User: The target is a toxin from Alteromonadales, possibly a single domain of it.

Target sequence: MSEYTLSNRAVDDLTRIYQYTVADFGIEQADAYLNGMQECFNLLASKPKIANNVTDIRAGYLRYLYRKHSIFFKVRTKDIFIVRVLHQQMKYELHLTS

Starting nanobody, numbered sequentially along the chain: QVQLQESGGGLVQAGGSLRLSCAASRSNVTFPRMNWYRQPPGMQRELVATIDILGTTDYADSVKGRFTISRDRARNTVYLQMNSLKPEDTGVYYCNAEDKDYDSGVGYEYWGQGTQVTVSS

Predicted complex (target, then binder):
């Protein structure tokens, strides 16, 4: 069984994404966005190789673009570990240092 | 300032059900994690159930299969459906919301005043 685990920072990232999506687009679209993101986490857990390697920024990290946000994660023995979920226009090398 | 208010407690016979609710004073605030704790008489407060922003839940072994935590993200409300209640479920039930940066340890934690649940045999 393929599983994902969210870091505390990724949980915070998703919370902020939800909040501003509600503000800009309403509750229904914000819920749909988070549901789609969760489906994407499940896909990445089962098929992590569809993501791009970002070794030039941080060894062992993978990146996958879901709509306006990049999902950064690592593959572990029994799951994938979602490190951050950052807006695609951010300088993500500055946000991956821990 | 955010305040949490629990409701739905009361007296119920063993085998019965109760539904607890917890509402935040500001409906426009969304928390990454919300929790239910309980304090049985004369005992330490213990975690009962937790739910995160994606709806992922976890439960204490003593309530697994009988209790269900859920949340309404837009209304900043968390619920605890308690079925098949036992006398050992008696205690004060507290709502808790966390917004703490794991790495720095800086953040906020909010507690409600509690609601009494009494399960008679």
């Amino acid at each position: 069984m393929s599983e994902y685990t969210l870091s505390n920072r990724a949980v915070d990232d998703l919370t902020r994404i939800y909040q501003y999506t509600v503000a800009d687009f309403g509750i229904e679209q914000a819920d749909a966005y988070l549901n789609g993101m969760q489906e994407c986490f499940n896909l990445l857990a089962s098929k992590p190789k569809i993501a791009n390697n970002v070794t030039d920024i941080r060894a062992g990290y993978l990146r996958y673009l879901y709509r306006k946000h990049s999902i950064f994660f690592k593959v572990r023995t029994k799951d994938i570990f979602i490190v951050r979920v950052l807006h695609q226009q951010m300088k993500y090398e500055l946000h991956l240092t821990s | 300032q955010v305040q949490l208010q629990e409701s739905g407690g009361g007296l119920v016979q063993a085998g019965g059900s109760l539904r607890l609710s917890c509402a935040a004073s500001r409906s426009n605030v969304t928390f990454p994690r919300m929790n239910w704790y309980r304090q049985p008489p004369g005992m330490q407060r213990e975690l009962v159930a937790t739910i995160d922003i994606l709806g992922t839940t976890d439960y204490a072994d003593s309530v697994k299969g009988r209790f269900t935590i859920s949340r309404d993200r837009a209304r900043n409300t968390v619920y605890l459906q308690m079925n098949s209640l036992k006398p050992e479920d008696t205690g004060v039930y507290y709502c808790n919301a966390e917004d703490k940066d794991y790495d720095s340890g800086v953040g906020y934690e909010y507690w409600g005043q509690g609601t009494q649940v009494t399960v008679s045999s």

Reply: All structures and binding outcomes here are model predictions, not measurements.

User: With the starting nanobody as the template, how is binding affected by P32I?

Reply: Very negatively, in the prediction. P32 in CDR1 rests against target T15, and with isoleucine the model cannot place the nanobody reliably. Proline's compact, rigid ring may hold the loop in a shape that suits this helix.

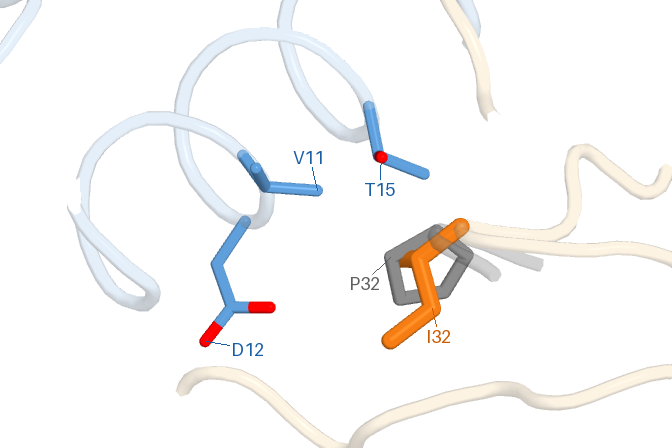
P32I beside target V11, D12 and T15, with the old side chain gray, the new one orange and target residues blue. These views use one predicted model apiece and draw its polar contacts as dashes; the text follows the consensus of the predictions, so the two can differ.

User: Does L54E/D101G undermine what the template does well?

Reply: Yes, predicted binding falls sharply. L54 in CDR2 sits among target Y4, L6, L14, L34 and F41, while D101 in CDR3 only grazes target D12. The variant has no dependable pose. Burying a charge in that hydrophobic pocket is the likelier cause, though the two mutations are not separated.

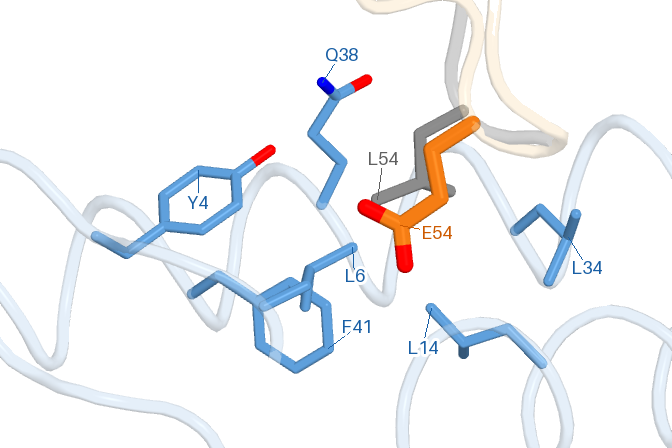
L54E laid onto the template's pose, near target Y4, L6, L14, L34 and F41.

User: Does T30Y/I53S bind less or more avidly than the template?

Reply: Far less avidly, the model predicts. T30 in CDR1 lies against target Y18 and hydrogen-bonds through its backbone to target Q19, and I53 in CDR2 meets target T15. No convincing complex emerges. Tyrosine may crowd the helix, or serine may offer too little nonpolar surface.

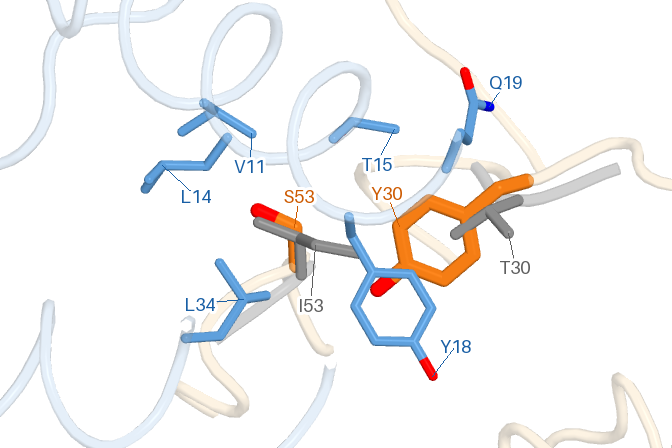
T30Y/I53S laid onto the template's pose, near target T15, Y18 and Q19.

User: What does D52R/T56F do to binding?

Reply: It weakens predicted binding. These CDR2 residues make only glancing contacts, D52 with target L6 and T56 with target Q38, yet the variant's placement becomes uncertain. Both replacements are bulky and flank L54, so they may keep the loop from seating.

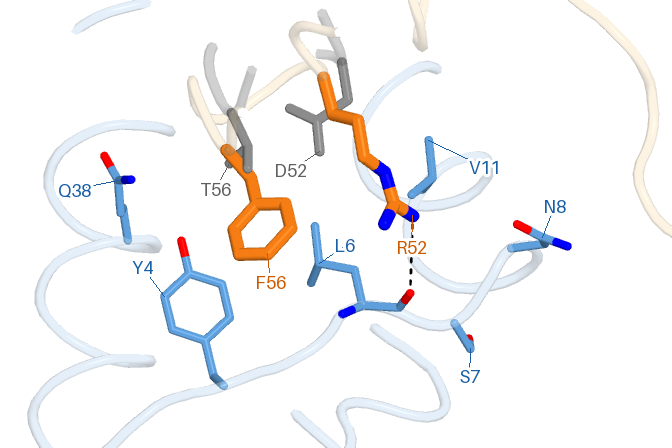
D52R/T56F near target Y4, L6, V11 and Q38.

User: Does L54M undercut the template's hold on the target?

Reply: No, it is predicted to build on it, and this variant becomes the template. Methionine keeps leucine's contacts with target L6, L14, L34 and F41, gives up Y4, and adds M37 and Q38, with its own backbone hydrogen-bonding to Q38. A longer, flexible hydrophobic chain seems to fit the pocket better. Elsewhere, binder R33 gains contact with target V11, while binder A74 leaves target I27.

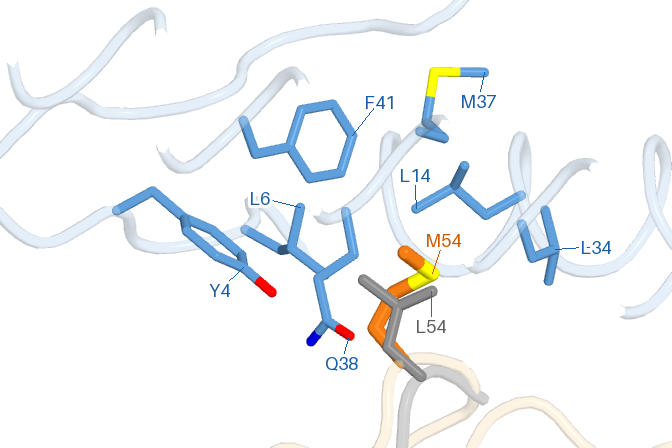
L54M among target Y4, L6, L14, L34, M37, Q38 and F41.

User: Is D52G/T56V a less or more avid binder than the new template?

Reply: Less avid, by prediction. V56 sits more firmly against target Y4 than threonine does, and binder I53 gains contacts. However, G52 loses aspartate's light touch on target L6 and V11, and binder R33 lets go of target N8 and V11. D52 may help position R33, although either mutation could be responsible.

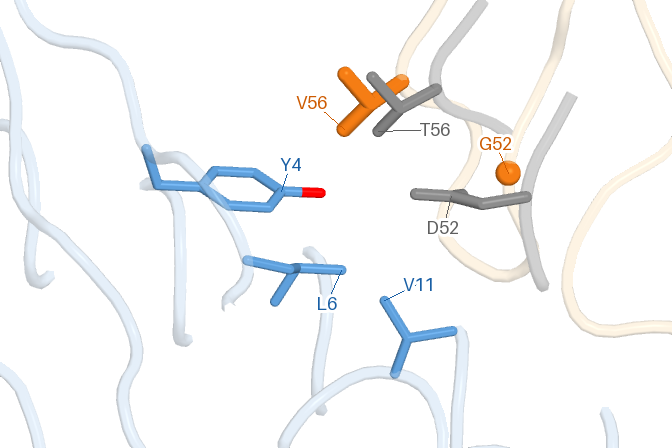
D52G/T56V near target Y4, L6 and V11.

User: How does P32M/D52V affect binding?

Reply: Predicted binding suffers badly. The variant replaces the proline against target T15 and the aspartate near target L6 and V11, and the model finds no trustworthy arrangement. Both positions have already featured in losses, so added hydrophobicity seems a poor substitute for their original shapes.

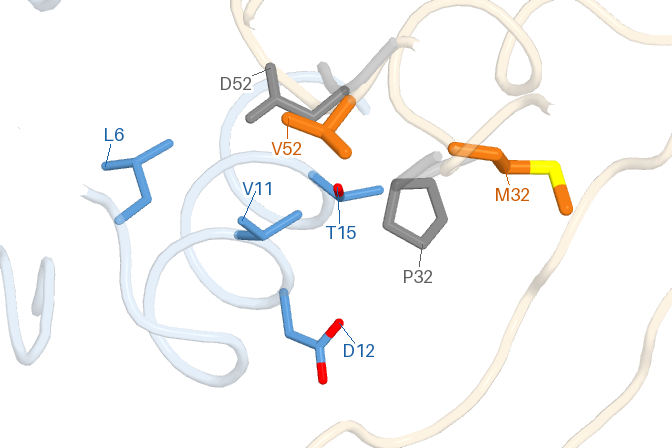
P32M/D52V laid onto the template's pose, near target L6, V11, D12 and T15.

User: Does I53E undermine the template?

Reply: Yes, severely, according to the model. I53 only brushes target V11, L14, T15 and L34, but glutamate leaves the complex without a reliable pose. That surface is largely nonpolar, so a carboxylate would probably shed water without finding a compensating partner.

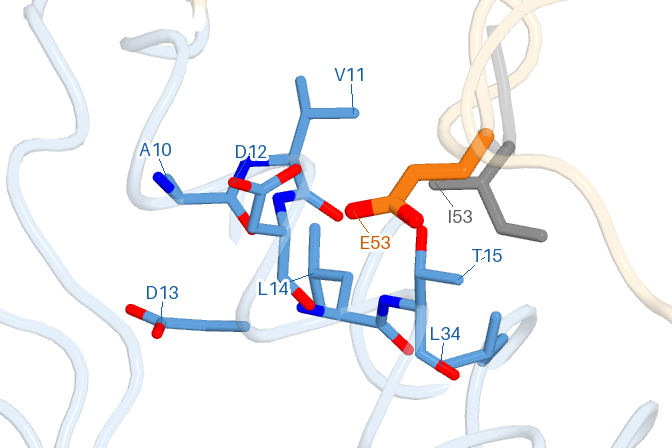
I53E laid onto the template's pose, near target V11, L14, T15 and L34.

User: Does F31I/I53L bind less or more avidly?

Reply: Much less avidly, in the prediction. Binder F31 in CDR1 just reaches target T15, and I53 lightly meets the same helix. Both mutations preserve hydrophobicity, yet no clear binding mode remains. These faint contacts do not explain such a large loss; loop shape may matter.

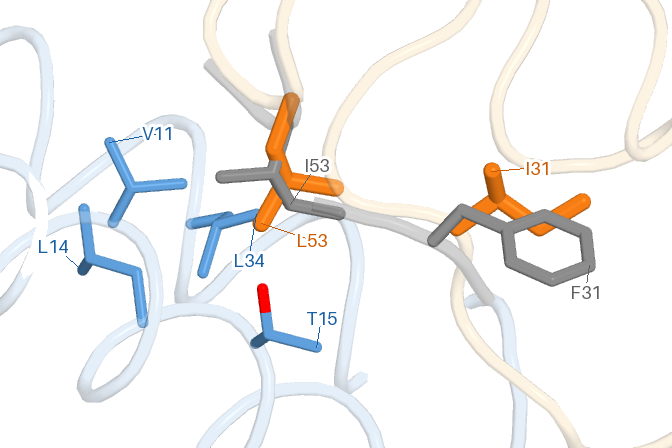
F31I/I53L near target V11, L14, T15 and L34.

User: How is binding affected by P32Y?

Reply: Negatively, the model says. Tyrosine keeps the contact with target T15 and adds V11, and binder K100 forms a salt bridge with target D12. But binder R33 loses its hydrogen bond to target N8 and its contact with V11. As with isoleucine, replacing proline may disturb the loop, and the new contacts do not compensate.

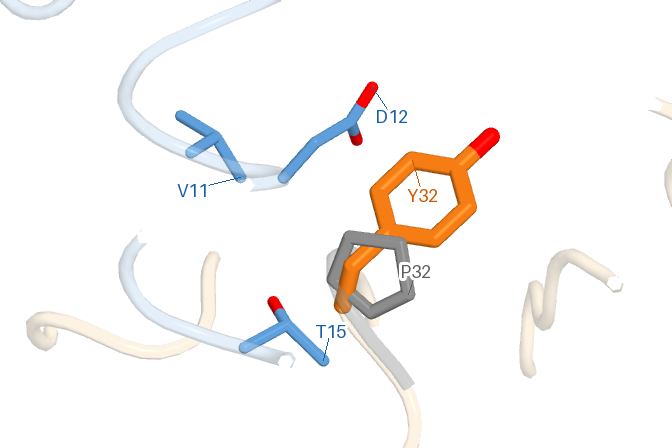
P32Y beside target V11, D12 and T15.

User: Does M54L/D103W erode what the template does well?

Reply: Yes, the predicted loss is large. Leucine regains target Y4 but gives up M37 and the hydrogen bond to Q38. In CDR3, D103 forms a salt bridge with target R9, whereas tryptophan only skims target R16 and H95. The reversion undoes an earlier gain, and losing the charge pair may add to the cost.

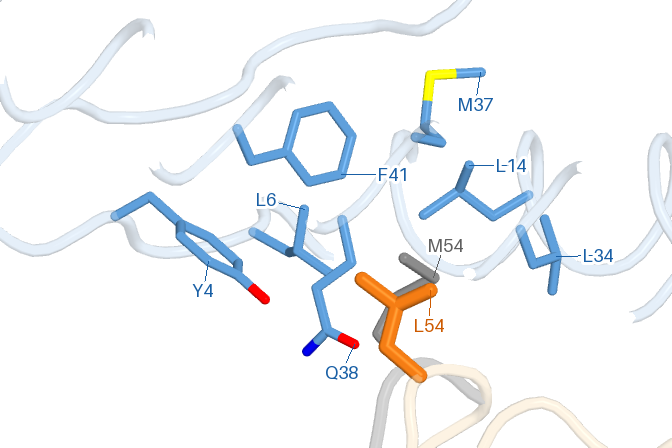
M54L among target Y4, L6, L14, L34, M37, Q38 and F41.

User: Is P32L/R33L less or more avid than the template?

Reply: It is expected to be less avid. L32 shifts from proline's partner, target T15, to V11 and D12. L33 makes no lasting contact, so arginine's hydrogen bond to target N8 and its contact with V11 disappear. Leucine has neither proline's rigidity nor arginine's polar reach, and either deficit could matter.

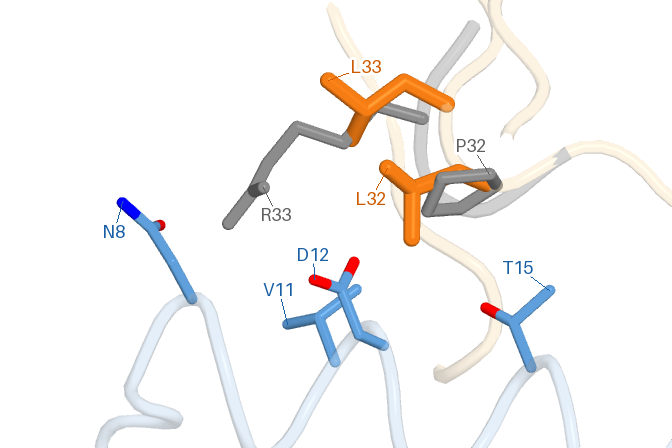
P32L/R33L near target N8, V11, D12 and T15.

User: What is the effect of T56N/D99R on binding?

Reply: Positive, in the prediction, and this variant becomes the template. T56 hardly reaches target Y4, while asparagine lies against it and forms a hydrogen bond. Position 99 in CDR3 has no persistent target contact with either side chain. Nearby, though, binder K100 gains a salt bridge with target D12, and binder D101 no longer sits close to that like charge. The gain could come from the new bond, a rearranged CDR3, or both.

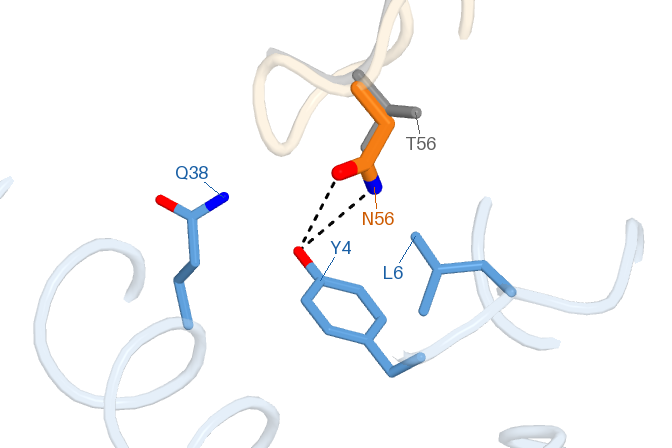
T56N near target Y4, L6 and Q38.

User: Does T57P/Y102F undermine this template?

Reply: No, it improves predicted binding, and both mutations carry forward in the template. Y102 in CDR3 hydrogen-bonds to target D12 and lies against D12 and R16. Phenylalanine instead settles against target R16 and Y20, where a nonpolar ring may be at home. Position 57 stays off the target, but proline could stiffen CDR2, where D52 now presses against target V11. Neither mutation can take sole credit.

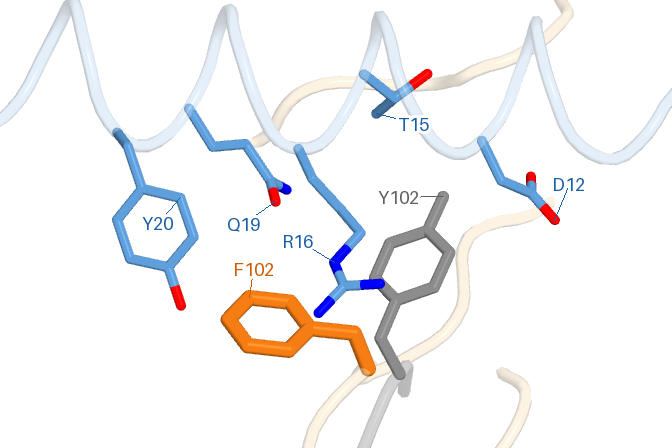
Y102F near target D12, R16 and Y20.

User: Does F31P/R33H bind less or more avidly than that template?

Reply: Far less avidly, as modelled. P31 loses phenylalanine's slight contact with target T15. H33 only grazes target V11 and lacks arginine's hydrogen bond to target N8, while binder T30 stops packing against target T15 and Q19. Histidine may be too short, and a second proline may distort CDR1.

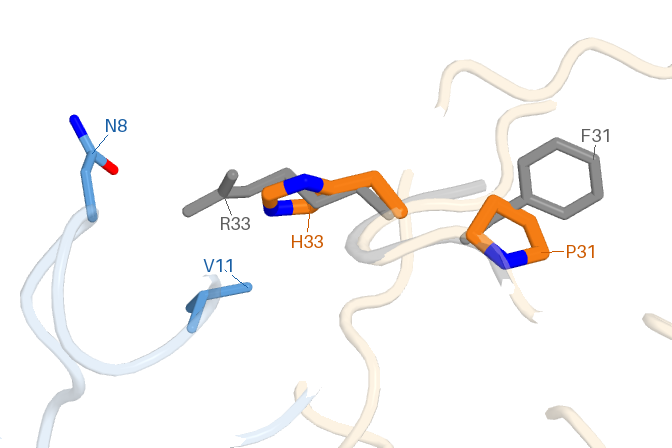
F31P/R33H near target N8 and V11.

User: How does binding respond to T30M/I53G?

Reply: Very poorly, in the prediction. In this template, T30 meets target T15, Y18 and Q19, and I53 nestles against target L14, T15, Y18 and L34. The variant cannot be placed with confidence. Glycine removes a well-packed side chain, and methionine may fit awkwardly in threonine's place.

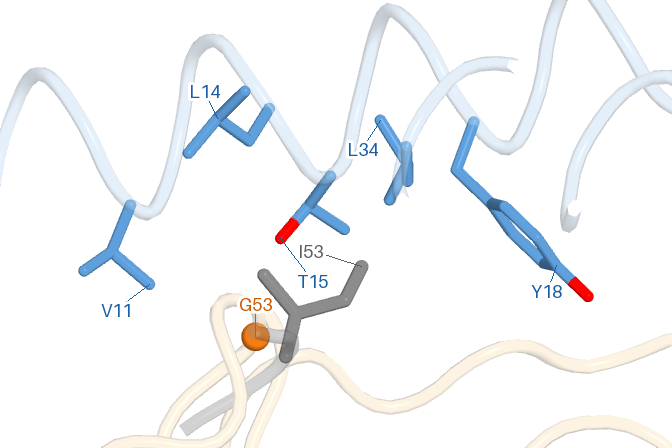
I53G laid onto the template's pose, near target V11, L14, T15, Y18 and L34.

User: Does T30D/N56Q work against the template's strengths?

Reply: Yes, predicted binding drops steeply. D30 keeps target Y18 and Q19 but loses T15. Q56 still lies against target Y4, with its hydrogen bond now going to that residue's backbone. Binder D52 and I53 lose their packing against target V11 and L14, respectively. The added charge or the longer amide may shift the loops, though these modest changes do not fully explain the drop.

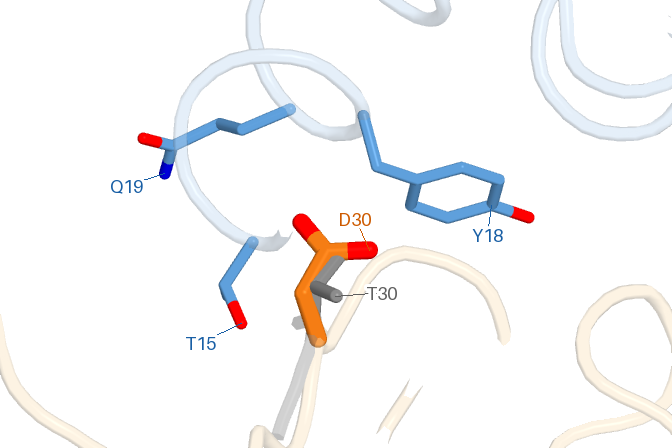
T30D beside target T15, Y18 and Q19.

User: Is D52I/F102E less or more avid?

Reply: Much less avid, the model predicts. I52 touches target V11 more loosely than aspartate does, and E102 retains little of phenylalanine's contact with target R16 and Y20. Binder R33 again loses target N8 and V11. A negative charge near R16 apparently does not make up for the lost ring and the change at 52.

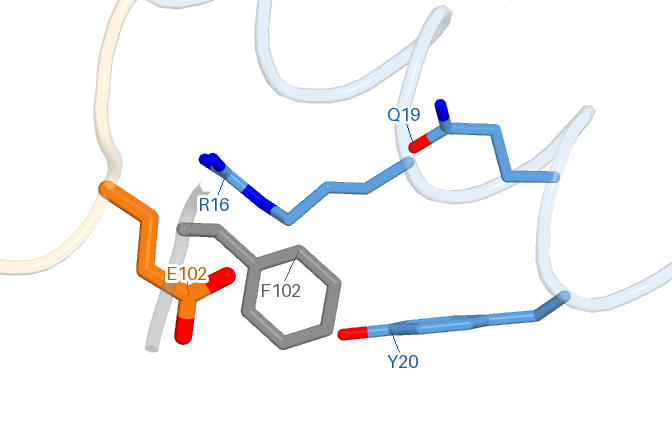
F102E near target R16, Q19 and Y20.

User: Which design comes out best, and what does this target want from a binder?

Reply: The best carries L54M/T56N/T57P/D99R/Y102F. It is predicted to bind far better than the start, with a confidently modelled interface.

Its sequence is: QVQLQESGGGLVQAGGSLRLSCAASRSNVTFPRMNWYRQPPGMQRELVATIDIMGNPDYADSVKGRFTISRDRARNTVYLQMNSLKPEDTGVYYCNAERKDFDSGVGYEYWGQGTQVTVSS

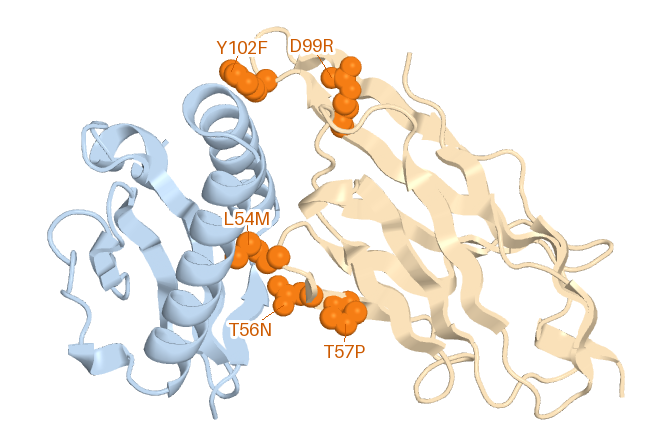
The whole final complex, with the target pale blue, the binder pale orange and side chains that differ from the start as orange spheres.

The predictions favor a hydrophobic core in CDR2. Binder position 54 does best with a flexible methionine in the pocket formed by target L6, L14, L34, M37, Q38 and F41. Beside it, isoleucine at 53 covers target L14, T15, Y18 and L34.

Around that core, they favor compact T30 and P32 against target T15, the long polar R33 reaching target N8 and V11, and D52 beside V11. Framework R73, which is never varied, lies against target Y18 and L34, forms a salt bridge with target D31 and hydrogen-bonds to target N35. At the edges, the favored design has a short amide at 56 for target Y4 and a nonpolar aromatic ring at 102 for target R16 and Y20. Those two arrive with R99 and P57, respectively, so their individual contributions remain uncertain.

The predictions argue against putting a negative charge into the core or replacing P32. Every variant that changes binder T30, F31, R33 or D52 also fares worse, though always with a second mutation present. Extra bulk or hydrophobicity is no general remedy here: the model favors side chains that fit while preserving their neighbors' contacts.